# Nanobody replacements against cellular retinoic acid binding protein 2

The surface this nanobody covers on cellular retinoic acid binding protein 2 is a largely hydrophobic helical patch, bordered by strands and loops that carry charged side chains.

Target sequence: MPNFSGNWKMKHSENFEELLKALGVNVMLRKIAVAAASKPAVEIKQDGETFYIKTFTTVRTTEINFKIGEEFEEQTVDGRPCKSLAKWESENKMVCEQRLLKGEGPKTSWSREMTNDGELILTMTADDVVCTRIYVRE

Starting nanobody: ELQLVESGGGLVQAGGSLTVSCAASGRTISTYFLGWSRQAPGKERELVAVIMINGRTLYADTVKGRFTISRDNAKNTLYLQMNSLKPEDTAMYYCAAATLDNMPKIYWGQGTQVTVSG

Predicted starting complex, target first:
Amino acid sequence: MPNFSGNWKMKHSENFEELLKALGVNVMLRKIAVAAASKPAVEIKQDGETFYIKTFTTVRTTEINFKIGEEFEEQTVDGRPCKSLAKWESENKMVCEQRLLKGEGPKTSWSREMTNDGELILTMTADDVVCTRIYVRE
Amino acid sequence: ELQLVESGGGLVQAGGSLTVSCAASGRTISTYFLGWSRQAPGKERELVAVIMINGRTLYADTVKGRFTISRDNAKNTLYLQMNSLKPEDTAMYYCAAATLDNMPKIYWGQGTQVTVSG
């Protein structure tokens, strides 16, 4: 069973601006986010079923702490508070469904998967729009 | 609360130049992303230029090479220098300031009219 712990750097990103557009993000904010998020880094600490994930960009740092199977609070990609629940889909893949605490919006989810080559795939979804990011260990 | 007031719009002949300004009050602009958008009659508002907190700039393809965005943090003012103006640059020009932290928000000014004749 792979361990997700490590410091990760992004090598590939697709559809991030399209994801933000699907979430209703204004074009000025989308262009800023794409330009500023060109070199995100991720720190993951895993202890059994318990995770700490920190994501860094030049403009924003986020941190989440969760246990598989237990609801936790975080924000959607566009910054709205939500309840999240992560579950294993397979030995190497967790999937997370989200629901907004207040208001309405597209259905959102994410997944994190370790490949056989030791790469980390983050998928973020808003309705039918899928953003994929691939990370490698530093 | 951050407030933004544009000025410097007016009538200018094609090929001419004009600088529009955006005076900020209520908060300093040093920690904001700043930008200009424009809206021509009957059209949607479009992004013209952005200046990042670190000074990096982004421009729409339609204005690249002709327009320059700049900021003066000491005067709490944003500028747009517009050169080689064309009739299709005619629009209401809006100043904007934005944050991307936990609560992303855009502050807009009231706009200043730029009219390019000929």
């Amino acid at each position: 069973m792979p361990n997700f712990s490590g410091n990760w750097k992004m090598k590939h990103s697709e559809n991030f601006e399209e994801l933000l557009k699907a979430l209703g993000v204004n074009v000025m904010l989308r262009k800023i986010a794409v330009a500023a998020a060109s070199k995100p880094a991720v720190e993951i600490k895993q202890d059994g079923e318990t995770f700490y994930i920190k994501t860094f960009t030049t403009v924003r740092t986020t941190e989440i702490n969760f246990k598989i199977g237990e609801e936790f609070e975080e924000q959607t990609v566009d910054g709205r508070p939500c309840k999240s629940l992560a579950k294993w889909e397979s030995e190497n893949k967790m999937v997370c469904e989200q629901r907004l605490l207040k208001g309405e919006g597209p259905k959102t989810s994410w997944s994190r998967e370790m490949t056989n080559d030791g790469e980390l795939i983050l998928t973020m979804t808003a309705d039918d729009v899928v953003c994929t990011r691939i990370y490698v260990r530093e | 609360e951050l407030q933004l007031v544009e000025s410097g719009g007016g009538l200018v002949q094609a090929g001419g130049s004009l600088t529009v300004s955006c005076a900020a009050s209520g908060r300093t602009i040093s920690t904001y992303f700043l930008g200009w958008s424009r809206q021509a009659p009957g059209k949607e508002r479009e992004l013209v230029a952005v200046i990042m907190i670190n000074g990096r700039t982004l421009y729409a393809d339609t204005v690249k090479g002709r327009f320059t965005i700049s900021r003066d943090n000491a005067k709490n003012t944003l500028y747009l220098q517009m050169n080689s103006l064309k009739p299709e640059d005619t629009a209401m020009y809006y100043c904007a300031a934005a944050t991307l932290d936990n609560m992303p928000k855009i502050y807009w000014g009231q706009g200043t009219q730029v009219t390019v004749s000929g």

Every structure and outcome here is computed, not measured at the bench. Numbering is sequential along each chain and follows no antibody scheme. Each trial alters the parent sequence, meaning the best binder so far, and its replacements are kept only where stated.

## Trial 1: Leu58→Glu and Ile106→Tyr

In what direction, if any, would these replacements move binding?

Prediction: Sharply downward.

In the parent, Leu58 in CDR2 rests against target Lys31, and Ile106 in CDR3 against target Asn26 and Leu29. The variant cannot be placed reliably, so its contacts are unknown. The new charge, the bulkier ring or both may disrupt packing.

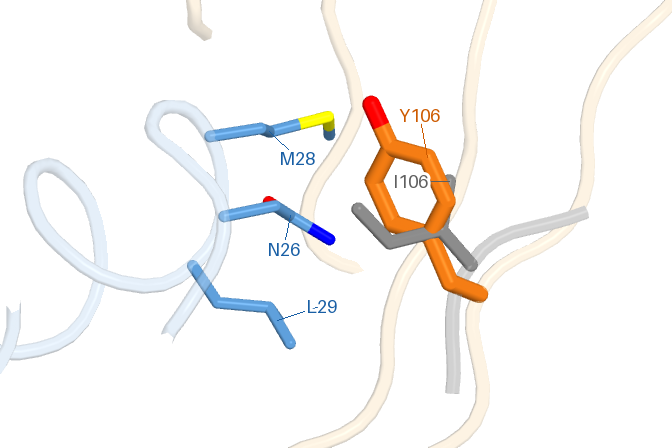
Ile106→Tyr near target Asn26, Met28 and Leu29, with the old side chain gray, the new one orange and target residues blue. These views use one predicted model apiece and draw its polar contacts as dashes; the text counts only contacts that most of the models share.

## Trial 2: Thr99→Phe and Ile106→Met

Would you expect this CDR3 pair to help the binder engage the target?

Prediction: No, it should hinder engagement.

Thr99 grazes target Leu29, whereas phenylalanine finds no lasting partner. Met106 keeps target Leu29 but trades Asn26 for Met28, and binder Leu100 loses target Ala33. Flexible methionine may fit less snugly than branched isoleucine, though either replacement could be responsible.

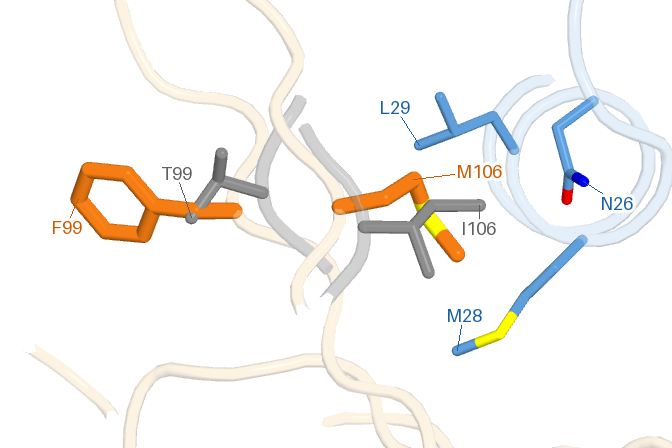
Ile106→Met and Thr99→Phe, with target Asn26, Met28 and Leu29.

## Trial 3: Gly35→Val

What verdict would you give this replacement?

Prediction: Strongly unfavourable; binding drops steeply.

Binder Gly35 in CDR1 lies just within reach of target Met28. With valine, no dependable binding arrangement emerges. Glycine has no side chain, so the likely explanation is that this spot lacks room for a branched one.

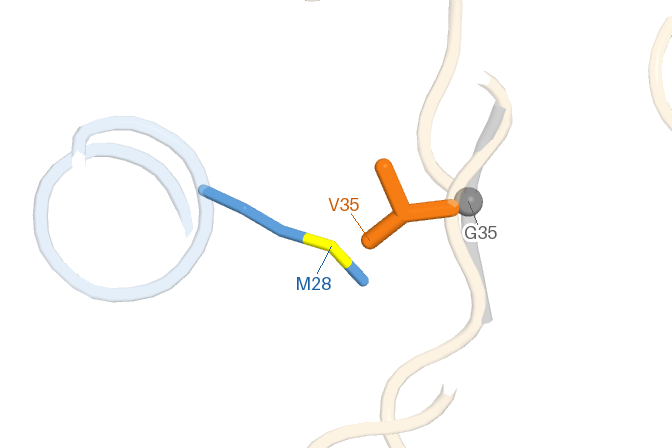
Gly35→Val beside target Met28, with the variant overlaid on the parent's pose.

## Trial 4: Leu58→Glu and Leu100→Phe

Does this variant gain or lose affinity relative to the parent sequence?

Prediction: It loses affinity.

Glu58 gives up leucine's packing against target Lys31, forms no salt bridge in return and only brushes target Ala35. In CDR3, Phe100 retains target Ile32 and Val59 but exchanges Ala33 for Leu29. Binder Met52 picks up target Ala35, apparently too little compensation.

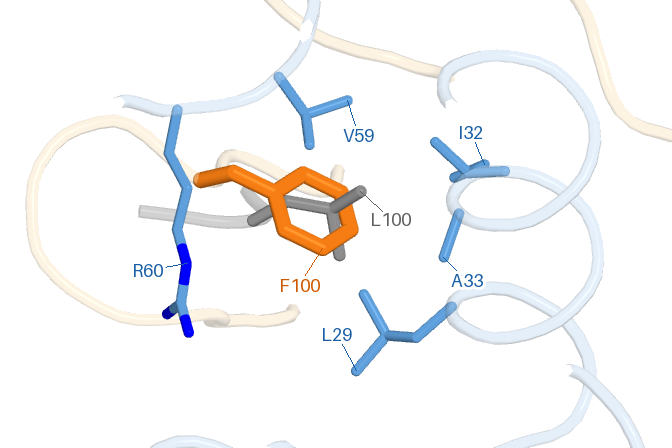
Leu100→Phe among target Leu29, Ile32, Ala33, Val59 and Arg60.

## Trial 5: Leu34→Lys and Asn102→Arg

Which verdict describes the binding consequence?

Prediction: Decline.

CDR1 position 34 skims target Met28 before and after, while CDR3 position 102 shifts its faint contact from target Gly79 to Arg60 and Gln75. These contacts explain little. Lysine may unsettle the nanobody's core, or arginine may be repelled by target Arg60.

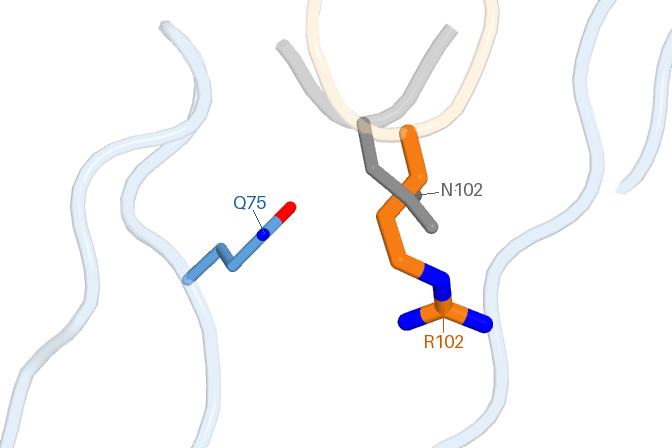
Asn102→Arg near target Gln75.

## Trial 6: Phe33→Arg and Leu100→His

Which way does affinity move with this pair?

Prediction: Far downward.

Binder Phe33 in CDR1 and Leu100 both press on target Ile32 and Val59, with Leu100 also reaching target Ala33. The variant has no trustworthy placement. Making both side chains more polar at once plausibly leaves this hydrophobic patch without a suitable partner.

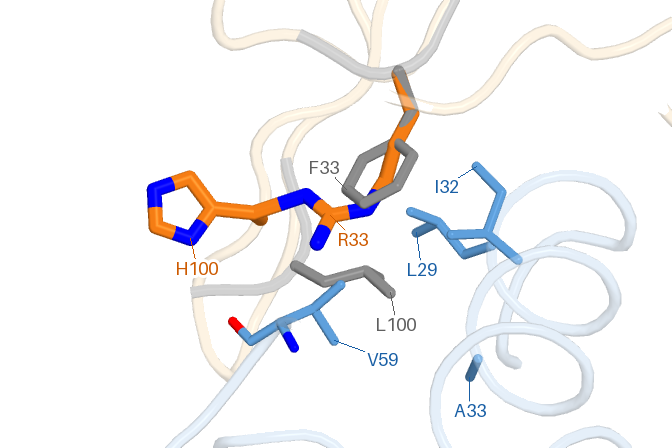
Leu100→His and Phe33→Arg overlaid on the parent's pose, with target Leu29, Ile32, Ala33 and Val59.

## Trial 7: Thr99→Leu and Ile106→Val

In what direction, if any, would these replacements shift binding?

Prediction: Downward.

Leu99, like threonine, only grazes target Leu29. Val106 still lies against that leucine but, one carbon smaller than isoleucine, loses target Asn26. The shorter reach may matter, although the trial does not isolate it.

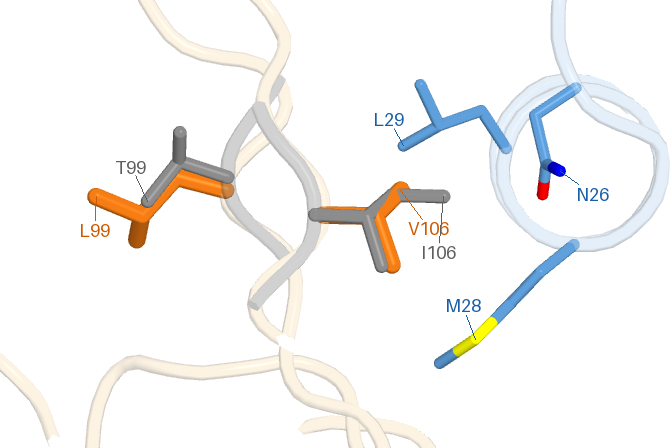
Ile106→Val and Thr99→Leu, with target Asn26, Met28 and Leu29.

## Trial 8: Phe33→His and Asp101→Glu

Would you expect this pair to help engagement?

Prediction: Yes, it should help.

His33 preserves a flat ring against target Ile32 and Val59. In CDR3, Asp101 has no consistent contact, while the longer glutamate just reaches target Arg60, Gln75 and Gly79. These small differences do not reveal which replacement matters. Both enter the parent sequence.

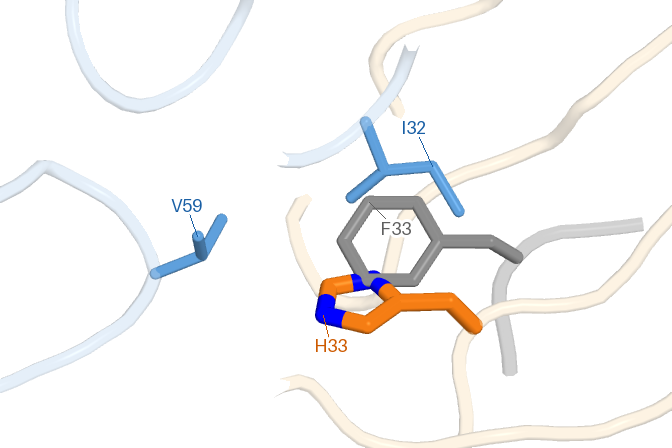
Phe33→His beside target Ile32 and Val59.

## Trial 9: Thr28→Ser and Pro104→Gln

What is your verdict on these replacements?

Prediction: Favourable; binding goes up.

Gln104 in CDR3 keeps proline's packing against target Arg80 and adds hydrogen bonds to target Asp78 and the Leu23 backbone, which proline cannot donate. Binder Met103 loses target Leu29. CDR1 position 28 makes no stable contact in either form, so the new bonds are the likelier, though unproven, cause. Both replacements carry forward.

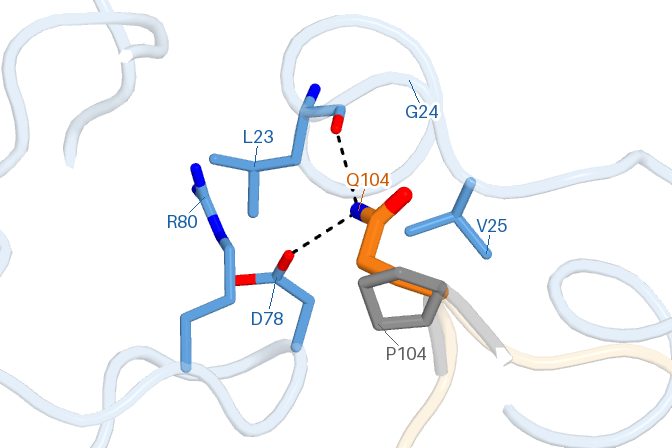
Pro104→Gln among target Leu23, Gly24, Val25, Asp78 and Arg80.

## Trial 10: Thr99→Ser and Gln104→Arg

Is affinity gained or lost relative to the parent sequence?

Prediction: It is lost.

Ser99 maintains a light touch on target Leu29, and binder Met52 gains target Ala35. Arg104 keeps the bond to the target's Leu23 backbone and forms a salt bridge with Asp78, but puts its positive charge beside target Arg80. Repulsion may outweigh the bridge, and serine may also contribute.

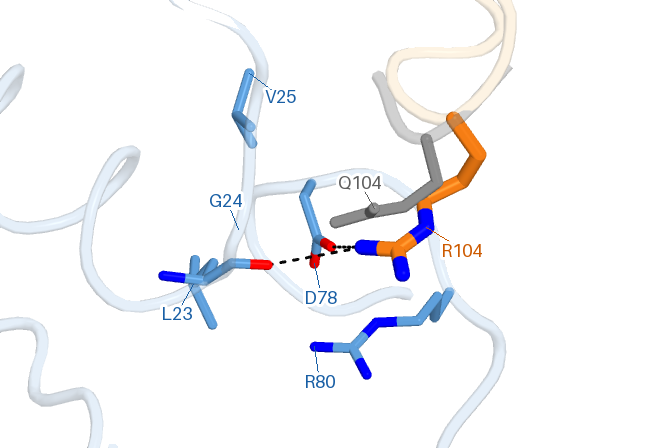
Gln104→Arg with target Leu23, Asp78 and Arg80.

## Trial 11: Ala98→Gly

What happens to binding?

Prediction: Improvement.

Ala98 in CDR3 sits against target Leu29, whereas glycine only brushes target Met28 and Leu29. Reduced contact does not itself explain the gain. Removing the methyl group may let the loop settle more comfortably against the helix. Gly98 joins the parent sequence.

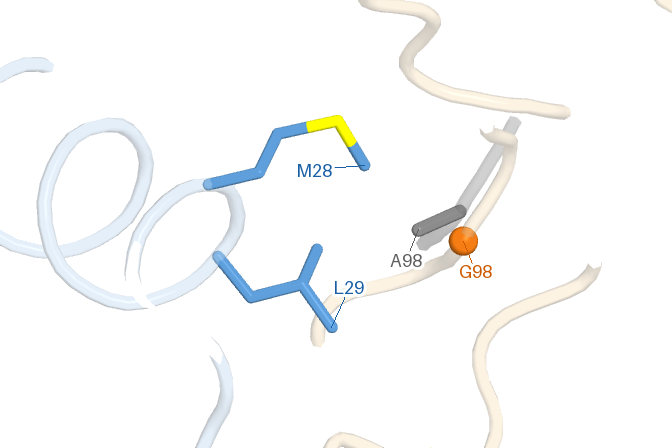
Ala98→Gly beside target Met28 and Leu29.

## Trial 12: Gly98→Phe

Which direction does affinity take with this replacement?

Prediction: Downward.

Where glycine hardly touches, the ring contacts target Met28, Leu29 and Ile32. Binder Val50, Leu58 and Leu100 also gain contacts on that helix, while framework Leu47 loses target Lys31. Together with the alanine result, this suggests that bulk at position 98 strains the fit even as it adds contact.

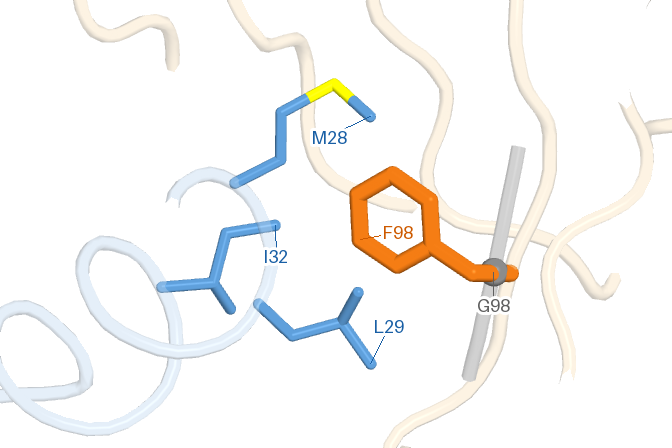
Gly98→Phe with target Met28, Leu29 and Ile32.

## Trial 13: Asn102→Ala and Met103→Val

Where, if anywhere, would this CDR3 pair move binding?

Prediction: Steeply downward.

Met103 lies against target Leu20, Val25 and Asp78 and shares a backbone hydrogen bond with Asp78. Valine loses Leu20 and that bond, while position 102 moves its slight contact from target Asp78 to Leu29.

Binder Leu100 also loses its backbone bond to target Arg60, and binder Gln104 and Leu58 stop packing against target Arg80 and Ala35 respectively. Although binder Leu47 gains target Val27, the pair appears to unseat the loop.

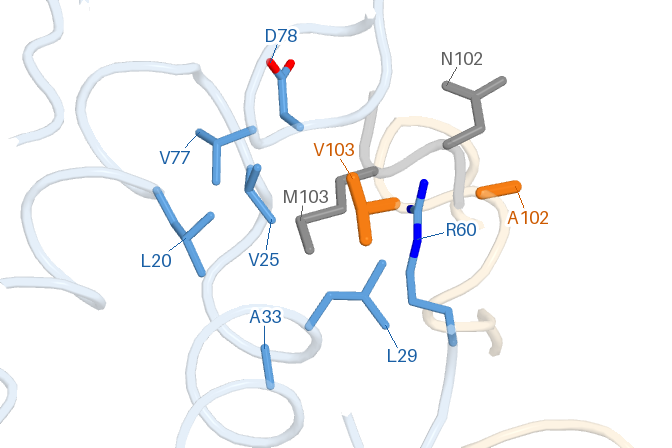
Met103→Val and Asn102→Ala, with target Leu20, Val25, Leu29, Arg60 and Asp78.

## Trial 14: Glu101→Arg and Gln104→Trp

Should these replacements help the binder engage?

Prediction: No, they should hinder it.

Trp104 rests on target Asp78 and Arg80 without glutamine's hydrogen bonds. Arg101 remains peripheral but reverses the charge near target Arg60. Binder Leu100 loses its backbone bond to that arginine while gaining target Leu29 and Val59. Extra packing seems a poor substitute for the polar bonds.

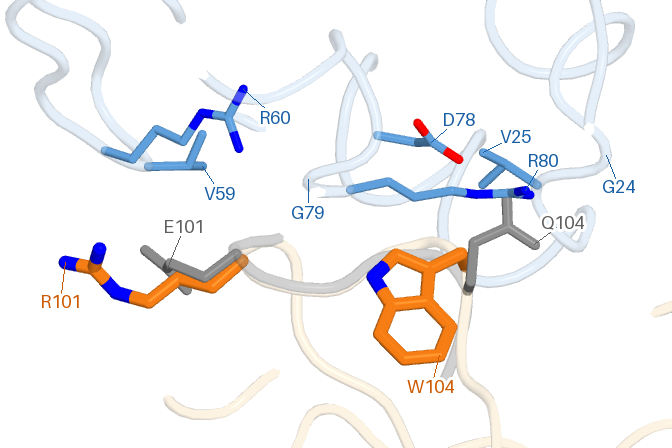
Gln104→Trp and Glu101→Arg, with target Val59, Arg60, Asp78 and Arg80.

## Trial 15: Glu101→Asp

What verdict does this replacement earn?

Prediction: Neutral; binding is roughly flat.

Aspartate turns a glancing contact with target Arg60 into a salt bridge, while binder Leu58 loses target Ala35. An exposed bridge may gain little because water competes for both charges. This reversal also hints that His33 matters more in trial 8, though the parent has since changed. Glu101 stays.

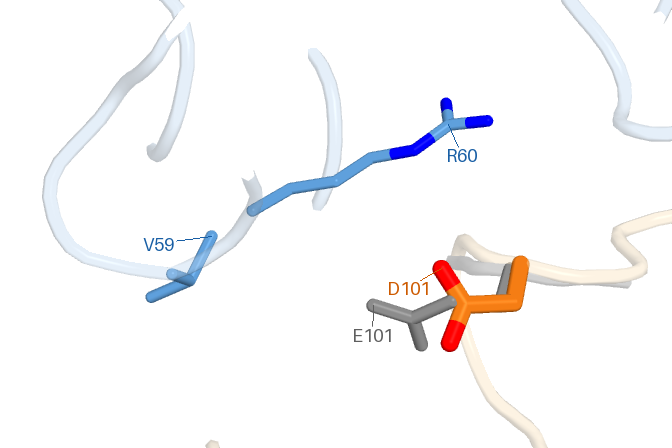
Glu101→Asp near target Val59 and Arg60.

## Trial 16: Leu58→Arg

Does this variant gain or lose affinity against the parent sequence?

Prediction: Neither, to any clear degree.

Leucine lies against target Lys31 and Ala35, but arginine merely skims Ala35. Binder Arg56 also loses its hydrogen bond to that alanine's backbone. These CDR2 contacts therefore seem to contribute little.

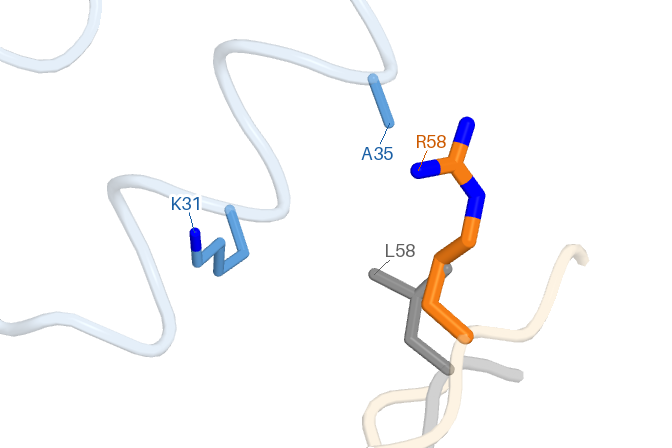
Leu58→Arg near target Lys31 and Ala35.

## Trial 17: Met103→Lys

What verdict sums up the effect on binding?

Prediction: Decline.

Lysine keeps target Val25 and Asp78, including the backbone bond, and adds a hydrogen bond to the target's Val77 backbone. Binder Glu101 and Gln104 gain packing too. However, lysine loses target Leu20 and brings positive charge close to target Arg60, suggesting that this site prefers a long, uncharged side chain.

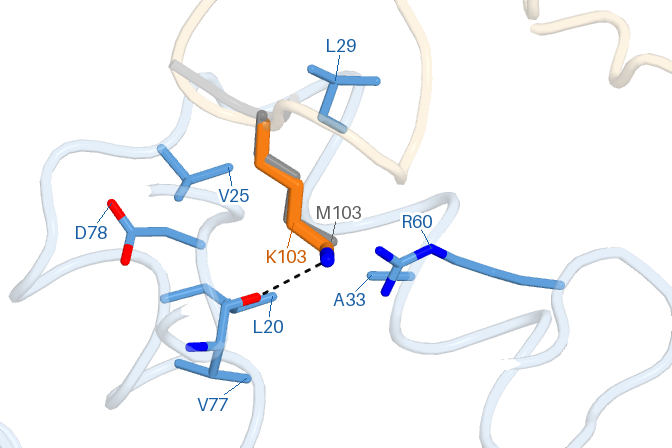
Met103→Lys among target Leu20, Val25, Arg60, Val77 and Asp78.

## Trial 18: Arg56→Tyr

Which way does affinity move with this CDR2 replacement?

Prediction: Nowhere much; it stays about level.

Tyrosine trades arginine's hydrogen bond to the target's Ala35 backbone for a faint touch, and binder Leu58 loses that alanine too. As in trial 16, the bond appears dispensable.

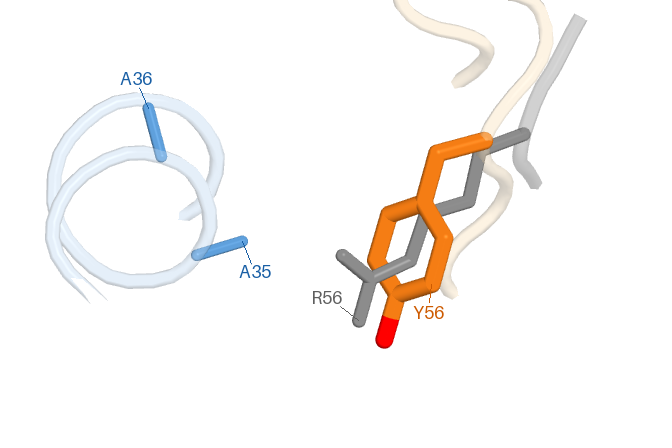
Arg56→Tyr beside target Ala35 and Ala36.

## The resulting design

The best design carries Thr28→Ser, Phe33→His, Ala98→Gly, Asp101→Glu and Pro104→Gln. It is predicted to bind far better than the starting nanobody, with a confidently modelled interface.

Final sequence: ELQLVESGGGLVQAGGSLTVSCAASGRSISTYHLGWSRQAPGKERELVAVIMINGRTLYADTVKGRFTISRDNAKNTLYLQMNSLKPEDTAMYYCAAGTLENMQKIYWGQGTQVTVSG

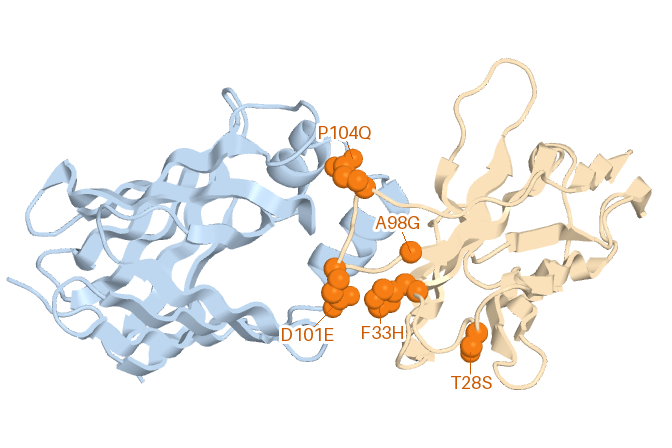
The whole final complex, with the target pale blue, the binder pale orange and side chains that differ from the start as orange spheres.

## What this target wants from a binder

The predictions favour mostly nonpolar cover for the target's helical patch. Binder Leu47 and Ala96 meet target Met28, while binder His33, Val50, Met52 and Leu100 surround target Ile32. Binder Ile106 covers target Asn26 and Leu29. A ring at position 33, leucine at 100 and isoleucine at 106 fare best, though the evidence comes only from paired replacements.

Beside the helices, the predictions favour long, uncharged Met103 reaching target Leu20, and neutral Gln104 hydrogen bonding to target Leu23 and Asp78. Glycine is preferred at binder positions 35 and 98, whereas 56, 58 and 101 tolerate some change.

They argue against bulk at those glycines, positive charge near target Arg60 or Arg80, and giving up the CDR3 hydrogen bonds. An added contact or salt bridge does not by itself raise predicted affinity.